The binder covers a mostly helical patch on a DinB family protein from Bacteroidota, where polar side chains mingle with small and greasy ones.

Target sequence: MKQLTTPIASLLSQILQLLEQLTDKEYSNKIALLSDATIGQHIRHIIEFYLELNTGYASGIINYDKRKRDHSIEVDRTCAINKLQQLIAELEKENISLILETDYSTIDSTAELIKTDYMRELAYNLEHTVHHMALIRVGIYMFNRLELPKDFGVAISTIKYRSTCAQ

Starting nanobody: QVQLQESGGGLVQPGGSLRLSCAASGSISSILLMGWYRQTPGNQRELVATITSSGGAVYADSLKGRFTISRENAENTVYLQMNSLKPEDTAIYYCKYLTLGGSGPVVSYWGQGTQVTVSS

Co-folded model of the target and the binder:
């Protein structure tokens, strides 16, 4: 469990610290290099995926495509901070079996049910978080006011794991 | 090495109040969050409240309005004021500090726990 929860907590804490340094305007500014996306939109995507995982932990079923959308997360920096704080605080849970419902929509729109568990969904969300943090880094670079840590968006345990596997 | 110690637990009648505190022995730098959790036998630890270094507090929905988390930054101490206590609040209460270790990894510290018993 801690092999995944520690790097995730580190990434979410990096985001939390970034949000405390941003202004409300910077959070909601459209960024041309990100196809007019905002920092807030990337943050919302990260947060909502973890929120869907938490809801699915209670119900037994996860569907990221049908996740609850809450636009206040992308426009209200304090809302995002509060959600991140709660996510970090509740991250460590017992590993339980879950069902991932995916909408591999074809002509008949049949959903696929995939057996998974909490740890496997944490691993997916770790990679999803890293992806969005790379895009956030591009957006922060354009502000030219903040300097991000060298390792922003990089989980040390994930780097070591990937390096071992590539050899 | 950092160790956390809770205090202020004990036996209280329903409707009563308790104030928990958590102190660290040793040097802690770069504290990101402090929080309180509780655990009943046979269950996972559940969140009670957290507070950031800037004072932002988050509470579990079921406890909103009865419990207040606060911190003393100069002493790196976190408090939990528990009011209108009910028998279902009976649990071991743990503090947790989440810190940014030196050059990167997040480190969490748990206290040893303090028993709160609400009974007539």
């Amino acid at each position: 469990m801690k092999q995944l929860t520690t790097p995730i907590a580190s990434l979410l804490s990096q985001i939390l610290q970034l949000l405390e340094q941003l202004t409300d305007k910077e959070y909601s500014n459209k960024i041309a290099l990100l196809s007019d996306a905002t920092i807030g939109q990337h943050i919302r995507h990260i947060i909502e995926f973890y929120l869907e995982l938490n809801t699915g932990y209670a119900s037994g079923i996860i569907n990221y495509d049908k996740r609850k959308r809450d636009h206040s997360i992308e426009v209200d920096r304090t809302c995002a901070i509060n959600k991140l704080q709660q996510l970090i605080a509740e991250l460590e849970k017992e590993n339980i079996s879950l069902i991932l419902e995916t909408d591999y929509s074809t002509i008949d729109s049949t959903a696929e049910l995939i057996k998974t568990d909490y740890m496997r969904e944490l691993a997916y969300n770790l990679e999803h978080t890293v992806h969005h943090m790379a895009l956030i880094r591009v957006g922060i670079y354009m502000f030219n006011r903040l300097e991000l840590p060298k390792d922003f968006g990089v989980a040390i345990s994930t780097i070591k794991y990937r390096s071992t596997c590539a050899q | 090495q950092v160790q956390l110690q809770e205090s202020g637990g004990g036996l209280v009648q329903p409707g009563g109040s308790l104030r928990l505190s958590c102190a660290a022995s040793g040097s802690i730098s770069s504290i990101l969050l402090m929080g309180w959790y509780r655990q009943t036998p046979g269950n996972q630890r559940e969140l009670v409240a957290t507070i950031t270094s800037s004072g932002g507090a988050v509470y579990a929905d079921s406890l909103k309005g009865r419990f207040t988390i606060s911190r003393e930054n100069a002493e790196n101490t976190v408090y939990l004021q528990m009011n209108s206590l009910k028998p279902e609040d009976t649990a071991i209460y743990y503090c947790k500090y989440l810190t940014l270790g030196g050059s990167g990894p997040v480190v969490s510290y748990w206290g040893q726990g303090t028993q709160v018993t609400v009974s007539s």

Numbering runs sequentially along each chain, without an antibody scheme. All structures and outcomes are computed, and none has been checked by experiment. Each mutant is built on and compared with the template, the best design so far.

## Mutant 1

Q: The starting nanobody has no reliable pose, so its CDR2 residue Thr50 has no known partners. Does p.Thr50Trp send predicted binding up, down or nowhere?

A: Down, so the template stays. The pose remains uncertain, leaving no contacts to explain the drop.

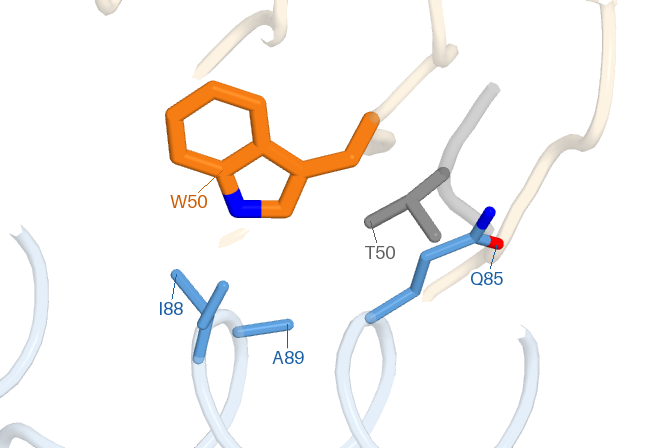
The p.Thr50Trp edit, with the old side chain gray, the new one orange, and target Gln85, Ile88 and Ala89 blue. Throughout, dashed lines are the polar contacts of just the one model drawn; the description keeps to bonds found in a majority of the models.

## Mutant 2

Q: Binder Leu98, in CDR3, also lacks known partners. Is p.Leu98Phe predicted to bind worse than the template?

A: No, better, and it becomes the template. A pose emerges with Phe98 against target Ile88 and Ala89, a nonpolar spot that plausibly suits an aromatic ring.

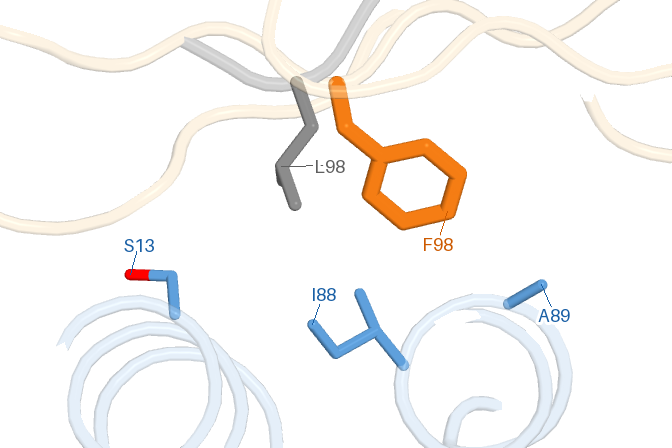
The p.Leu98Phe edit with target Ser13, Ile88 and Ala89.

## Mutant 3

Q: Binder Val58, in CDR2, rests on target Asn82, Gln85 and Gln86. Does p.Val58Ala make the modelled binder stickier?

A: No, less sticky, and Val58 stays. The pose becomes uncertain, perhaps because this template cannot spare the packing.

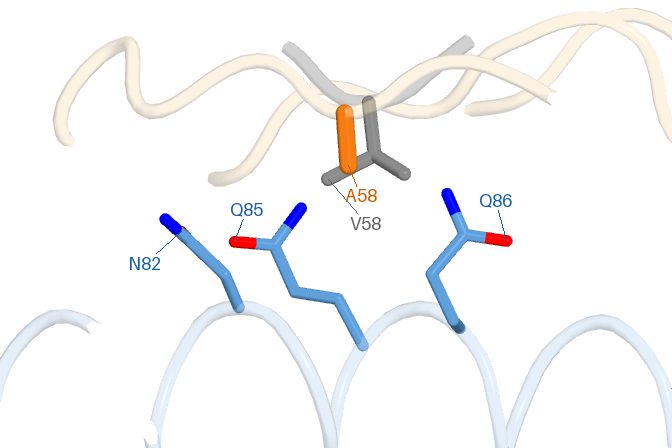
The p.Val58Ala edit with target Asn82, Gln85 and Gln86.

## Mutant 4

Q: Binder Leu32, in CDR1, touches target Ser13, while Gly56, in CDR2, hydrogen-bonds through its backbone to target Gln85. Which way do p.Leu32Ile and p.Gly56Ser move predicted binding?

A: Up, and both are kept. Ile32 adds target Gln17, and Ser56 retains the backbone bond. Binder Thr52 gains target Leu16, and both Thr52 and Ser53 bond to target Glu20. Binder Gln44 releases target Tyr57 and Glu94, and Phe98 leaves target Ala89. Better seating of CDR2 may explain the gain, though neither edit can claim it alone.

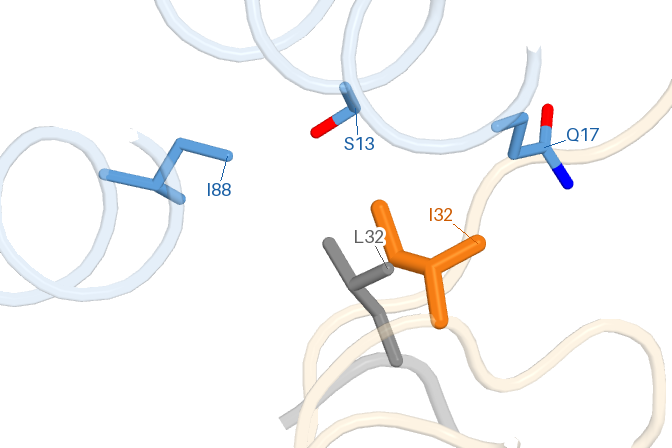
The p.Leu32Ile edit with target Ser13, Gln17 and Ile88.

## Mutant 5

Q: Binder Thr50 now hydrogen-bonds to target Gln85, and Pro105, in CDR3, grazes target Thr6 and Ser10. Is predicted binding worse with p.Thr50Phe and p.Pro105Ser?

A: Yes, far worse, and both are dropped. No dependable pose remains. Phenylalanine lacks threonine's hydroxyl and, like tryptophan earlier, may be too bulky, but losing proline's stiffness could also matter.

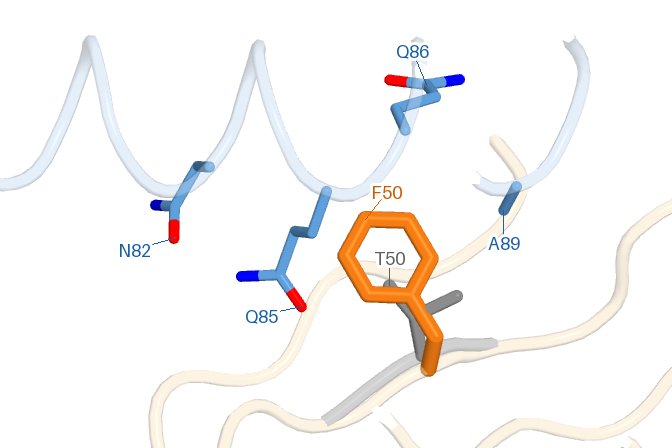
The p.Thr50Phe edit, laid onto the template's pose, with target Asn82, Gln85, Gln86 and Ala89.

## Mutant 6

Q: Binder Leu100, in CDR3, lies against target Ser13 and Gln14. Should we expect a stickier binder from p.Leu100Pro?

A: No, a less sticky one, so Leu100 stays. Pro100 makes no lasting contact, probably because its ring reaches less far and constrains the loop.

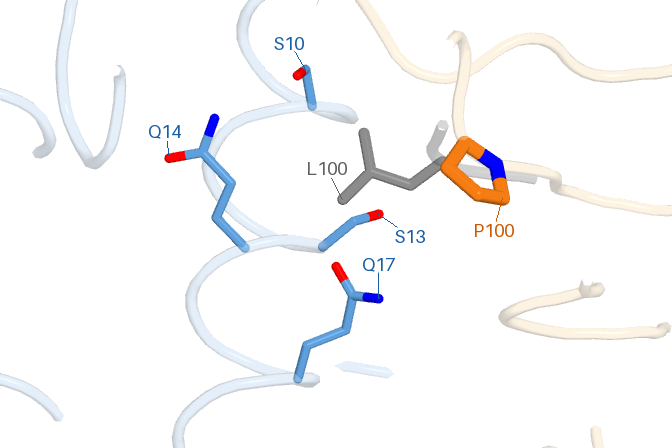
The p.Leu100Pro edit with target Ser10, Ser13, Gln14 and Gln17.

## Mutant 7

Q: Binder Val58 still rests on target Asn82, Gln85 and Gln86. On the present template, does p.Val58Ala leave predicted binding up, down or flat?

A: Up, by a lot, and it is kept. Ala58 holds the same partners. Binder Leu47 gains target Gln86, Thr50 packs against target Gln85, and Ile51's backbone bonds to that glutamine, although Ser53 releases target Glu20. A smaller side chain may let CDR2 settle closer. Since this edit hurt in mutant 3, its benefit apparently depends on the changes at binder positions 32 and 56.

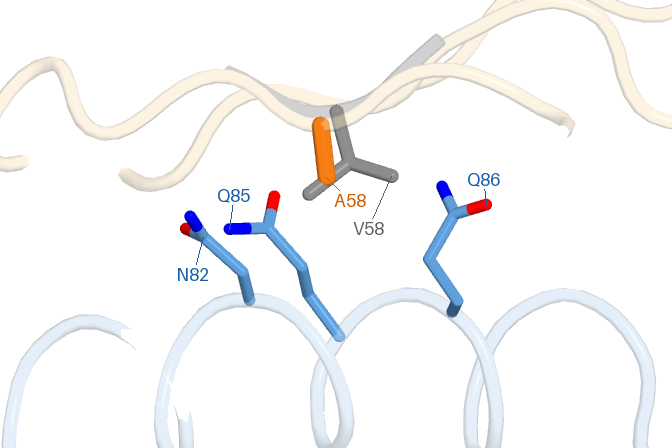
The p.Val58Ala edit with target Asn82, Gln85 and Gln86.

## Mutant 8

Q: Binder Phe98 contacts target Ile88, and its CDR3 neighbor Gly104 brushes target Ser10. Do p.Phe98Trp and p.Gly104Pro worsen predicted binding?

A: No, it is about equivalent, and the template stays. Trp98 covers target Ile88 and Ala89, while Pro104 has no consistent partner. Binder Ser103 loses packing on target Asp151, and Val106 its backbone bond to target Ser10. Gains and losses may cancel.

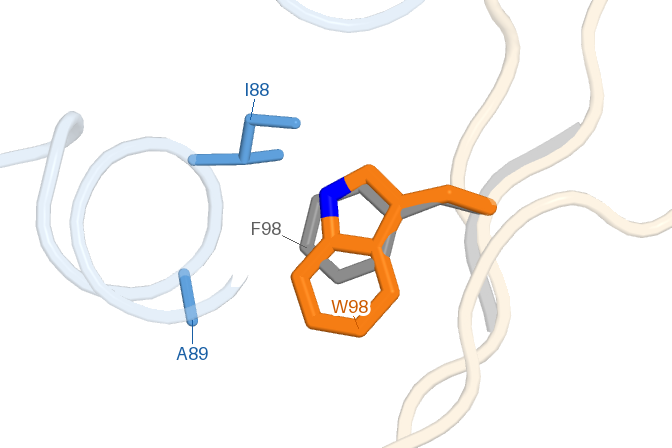
The p.Phe98Trp edit with target Ile88 and Ala89.

## Mutant 9

Q: Binder Thr52, in CDR2, packs against target Leu16 and Gln85 and hydrogen-bonds to target Glu20. Is the binder predicted to be stickier with p.Thr52Asn?

A: No, much less sticky, so Thr52 stays. Asn52 bonds to target Glu20 and Gln85 but leaves Leu16, and binder Ile32 and Thr50 lose packing. New bonds from binder Gln44 and Ser56 do not compensate. Threonine's compact shape and methyl group seem important.

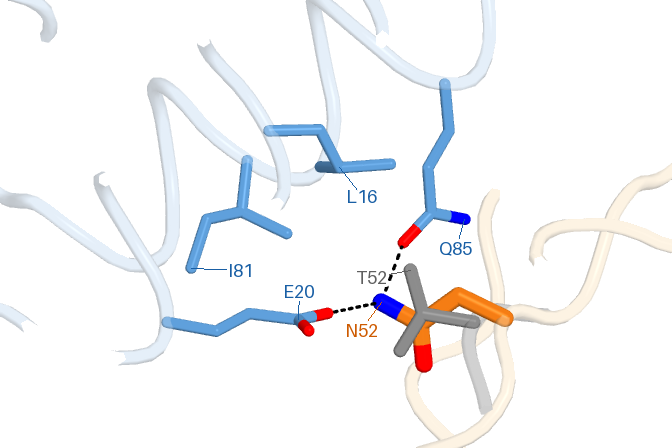
The p.Thr52Asn edit with target Leu16, Glu20, Ile81 and Gln85.

## Mutant 10

Q: Binder Ile51, in CDR2, bonds through its backbone to target Gln85, and Ser103, in CDR3, touches and hydrogen-bonds to target Asp151. Where do p.Ile51Lys and p.Ser103Asn take predicted binding?

A: Sharply down, and neither is kept. Lys51 only skims target Gln85, and Asn103 has no stable partner. Binder Leu100 also loses its contacts, though Phe98 gains target Ala89 and Pro105 target Thr6. Either edit could be unsettling the loops.

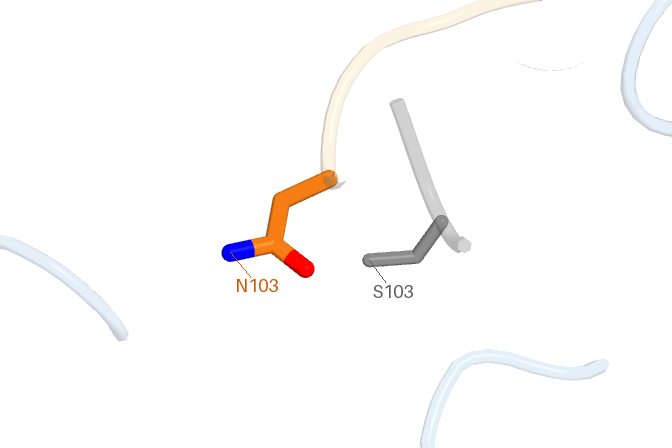
The p.Ser103Asn edit, with the old binder laid onto the new pose and no target residue near enough to draw.

## Mutant 11

Q: Binder Ile32 sits against target Ser13 and Gln17. Is p.Ile32Phe expected to bind worse?

A: No, about the same, and Ile32 stays. Phe32 trades target Gln17 for Leu16, and binder Pro105 gains target Thr6, but Leu100's packing and Ile51's backbone bond disappear. The ring seems to fit at its neighbors' expense.

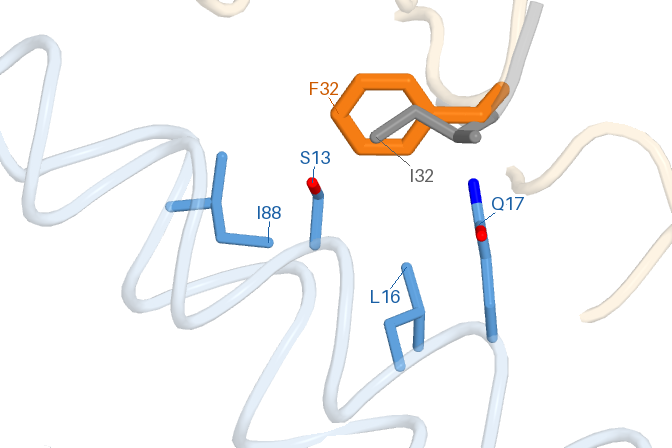
The p.Ile32Phe edit with target Ser13, Leu16, Gln17 and Ile88.

## Mutant 12

Q: Binder Thr52 bridges target Leu16, Glu20 and Gln85. Does p.Thr52Phe make the modelled binder stickier?

A: No, far less sticky, and it is discarded. The pose turns unreliable. Phenylalanine cannot hydrogen-bond to the glutamate and probably crowds the site. Together with the asparagine result, this suggests a need for both small size and mixed chemistry.

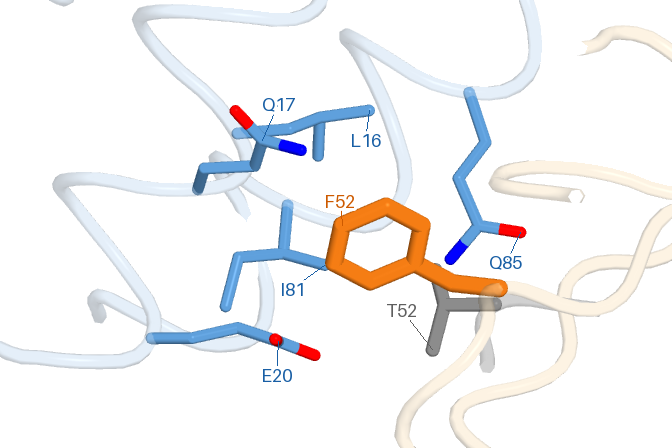
The p.Thr52Phe edit with target Leu16, Gln17, Glu20, Ile81 and Gln85.

## Mutant 13

Q: Binder Leu33, in CDR1, nestles against target Gln85 and Ile88. Is predicted binding up, down or flat with p.Leu33Gln?

A: Far down, so Leu33 stays. Gln33 bonds to the backbone of target Gln85 but abandons Ile88. Binder Ile32, Ile51 and Thr52 lose contacts, while Gln44 and Ser56 gain hydrogen bonds. A polar amide is likely a poor substitute for greasy packing here.

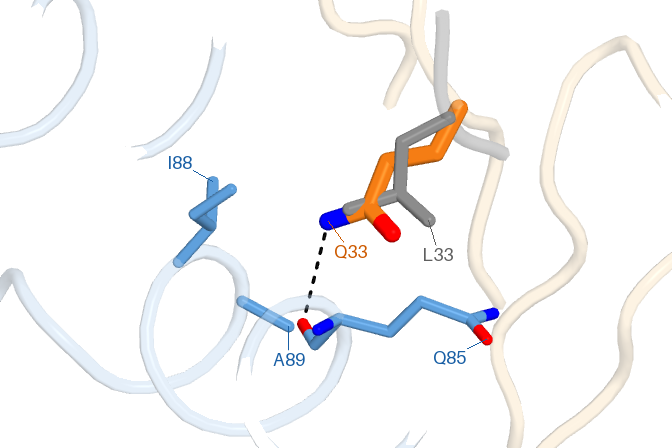
The p.Leu33Gln edit with target Gln85, Ile88 and Ala89.

## Mutant 14

Q: Binder Ser54, in CDR2, hydrogen-bonds to target Glu20, and Leu100 touches target Ser13 and Gln14. Is predicted binding worse with p.Ser54Arg and p.Leu100Trp?

A: No, better, and both are kept. Arg54 lies along target Glu20 and bonds to its backbone. Trp100 spans target Ser10, Ser13, Gln14 and Gln17, hydrogen-bonding to the last. Binder Phe98 regains target Ala89, while Ile32 loses target Gln17 and Ser103 its packing on target Asp151. Wider coverage and a positive charge near glutamate may both help, but their shares are unknown.

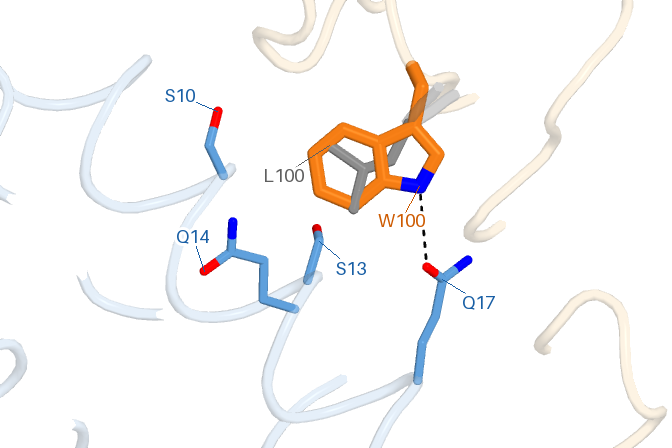
The p.Leu100Trp edit with target Ser10, Ser13, Gln14 and Gln17.

## Mutant 15

Q: Binder Ile51 holds target Gln85 through a backbone hydrogen bond. Does p.Ile51Gln make for a stickier binder in the prediction?

A: No, about equally sticky, and the template stays. Gln51 keeps the bond, which needs no particular side chain, provided the backbone stays in place.

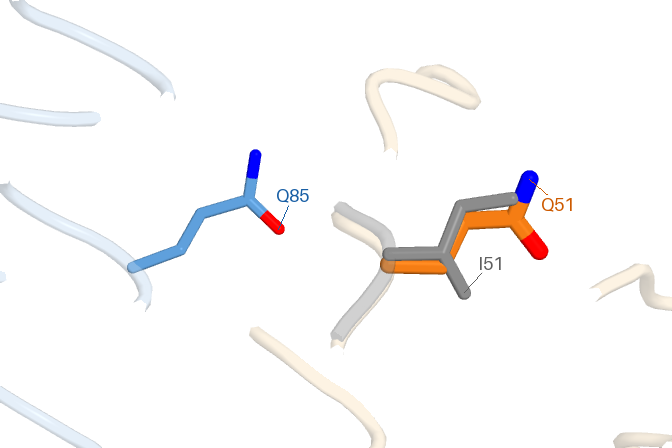
The p.Ile51Gln edit with target Gln85.

## What the target wants

The best design is mutant 14, carrying p.Leu32Ile, p.Ser54Arg, p.Gly56Ser, p.Val58Ala, p.Leu98Phe and p.Leu100Trp. It has a confident modelled interface and is predicted to bind far better than the start.

Final nanobody: QVQLQESGGGLVQPGGSLRLSCAASGSISSIILMGWYRQTPGNQRELVATITSRGSAAYADSLKGRFTISRENAENTVYLQMNSLKPEDTAIYYCKYFTWGGSGPVVSYWGQGTQVTVSS

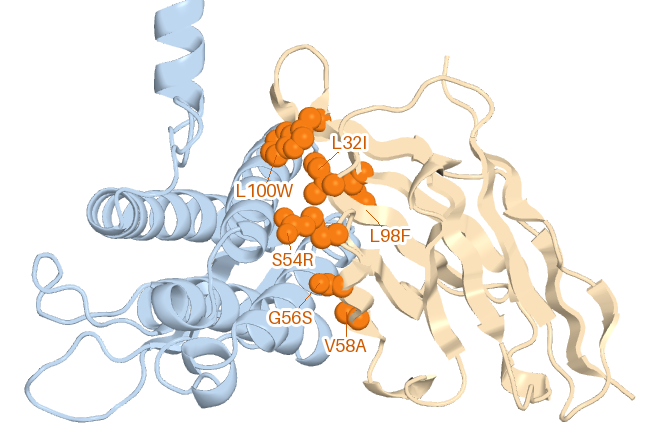
The final complex, with the target pale blue, the binder pale orange and side chains that differ from the start as orange spheres.

The predictions favor a close fit around target Gln85, with compact binder Thr50 and Ala58 beside it and backbone bonds from binder positions 51 and 56. Alanine is favored only once Ile32 and Ser56 are present. Target Ile88 and Ala89 suit hydrophobic partners, namely binder Leu33 and Phe98, supported at Ala89 by framework Tyr37 and Leu47.

Across the patch, the predictions favor threonine at binder position 52 to bridge target Leu16 and Glu20. They also favor Arg54 at target Glu20 paired with Trp100 over target Ser10 to Gln17, while binder position 32 accepts isoleucine or phenylalanine.

They weigh against bulky rings at binder positions 50 and 52, proline at 100, and amides at 33 or 52 that gain hydrogen bonds but surrender nonpolar packing.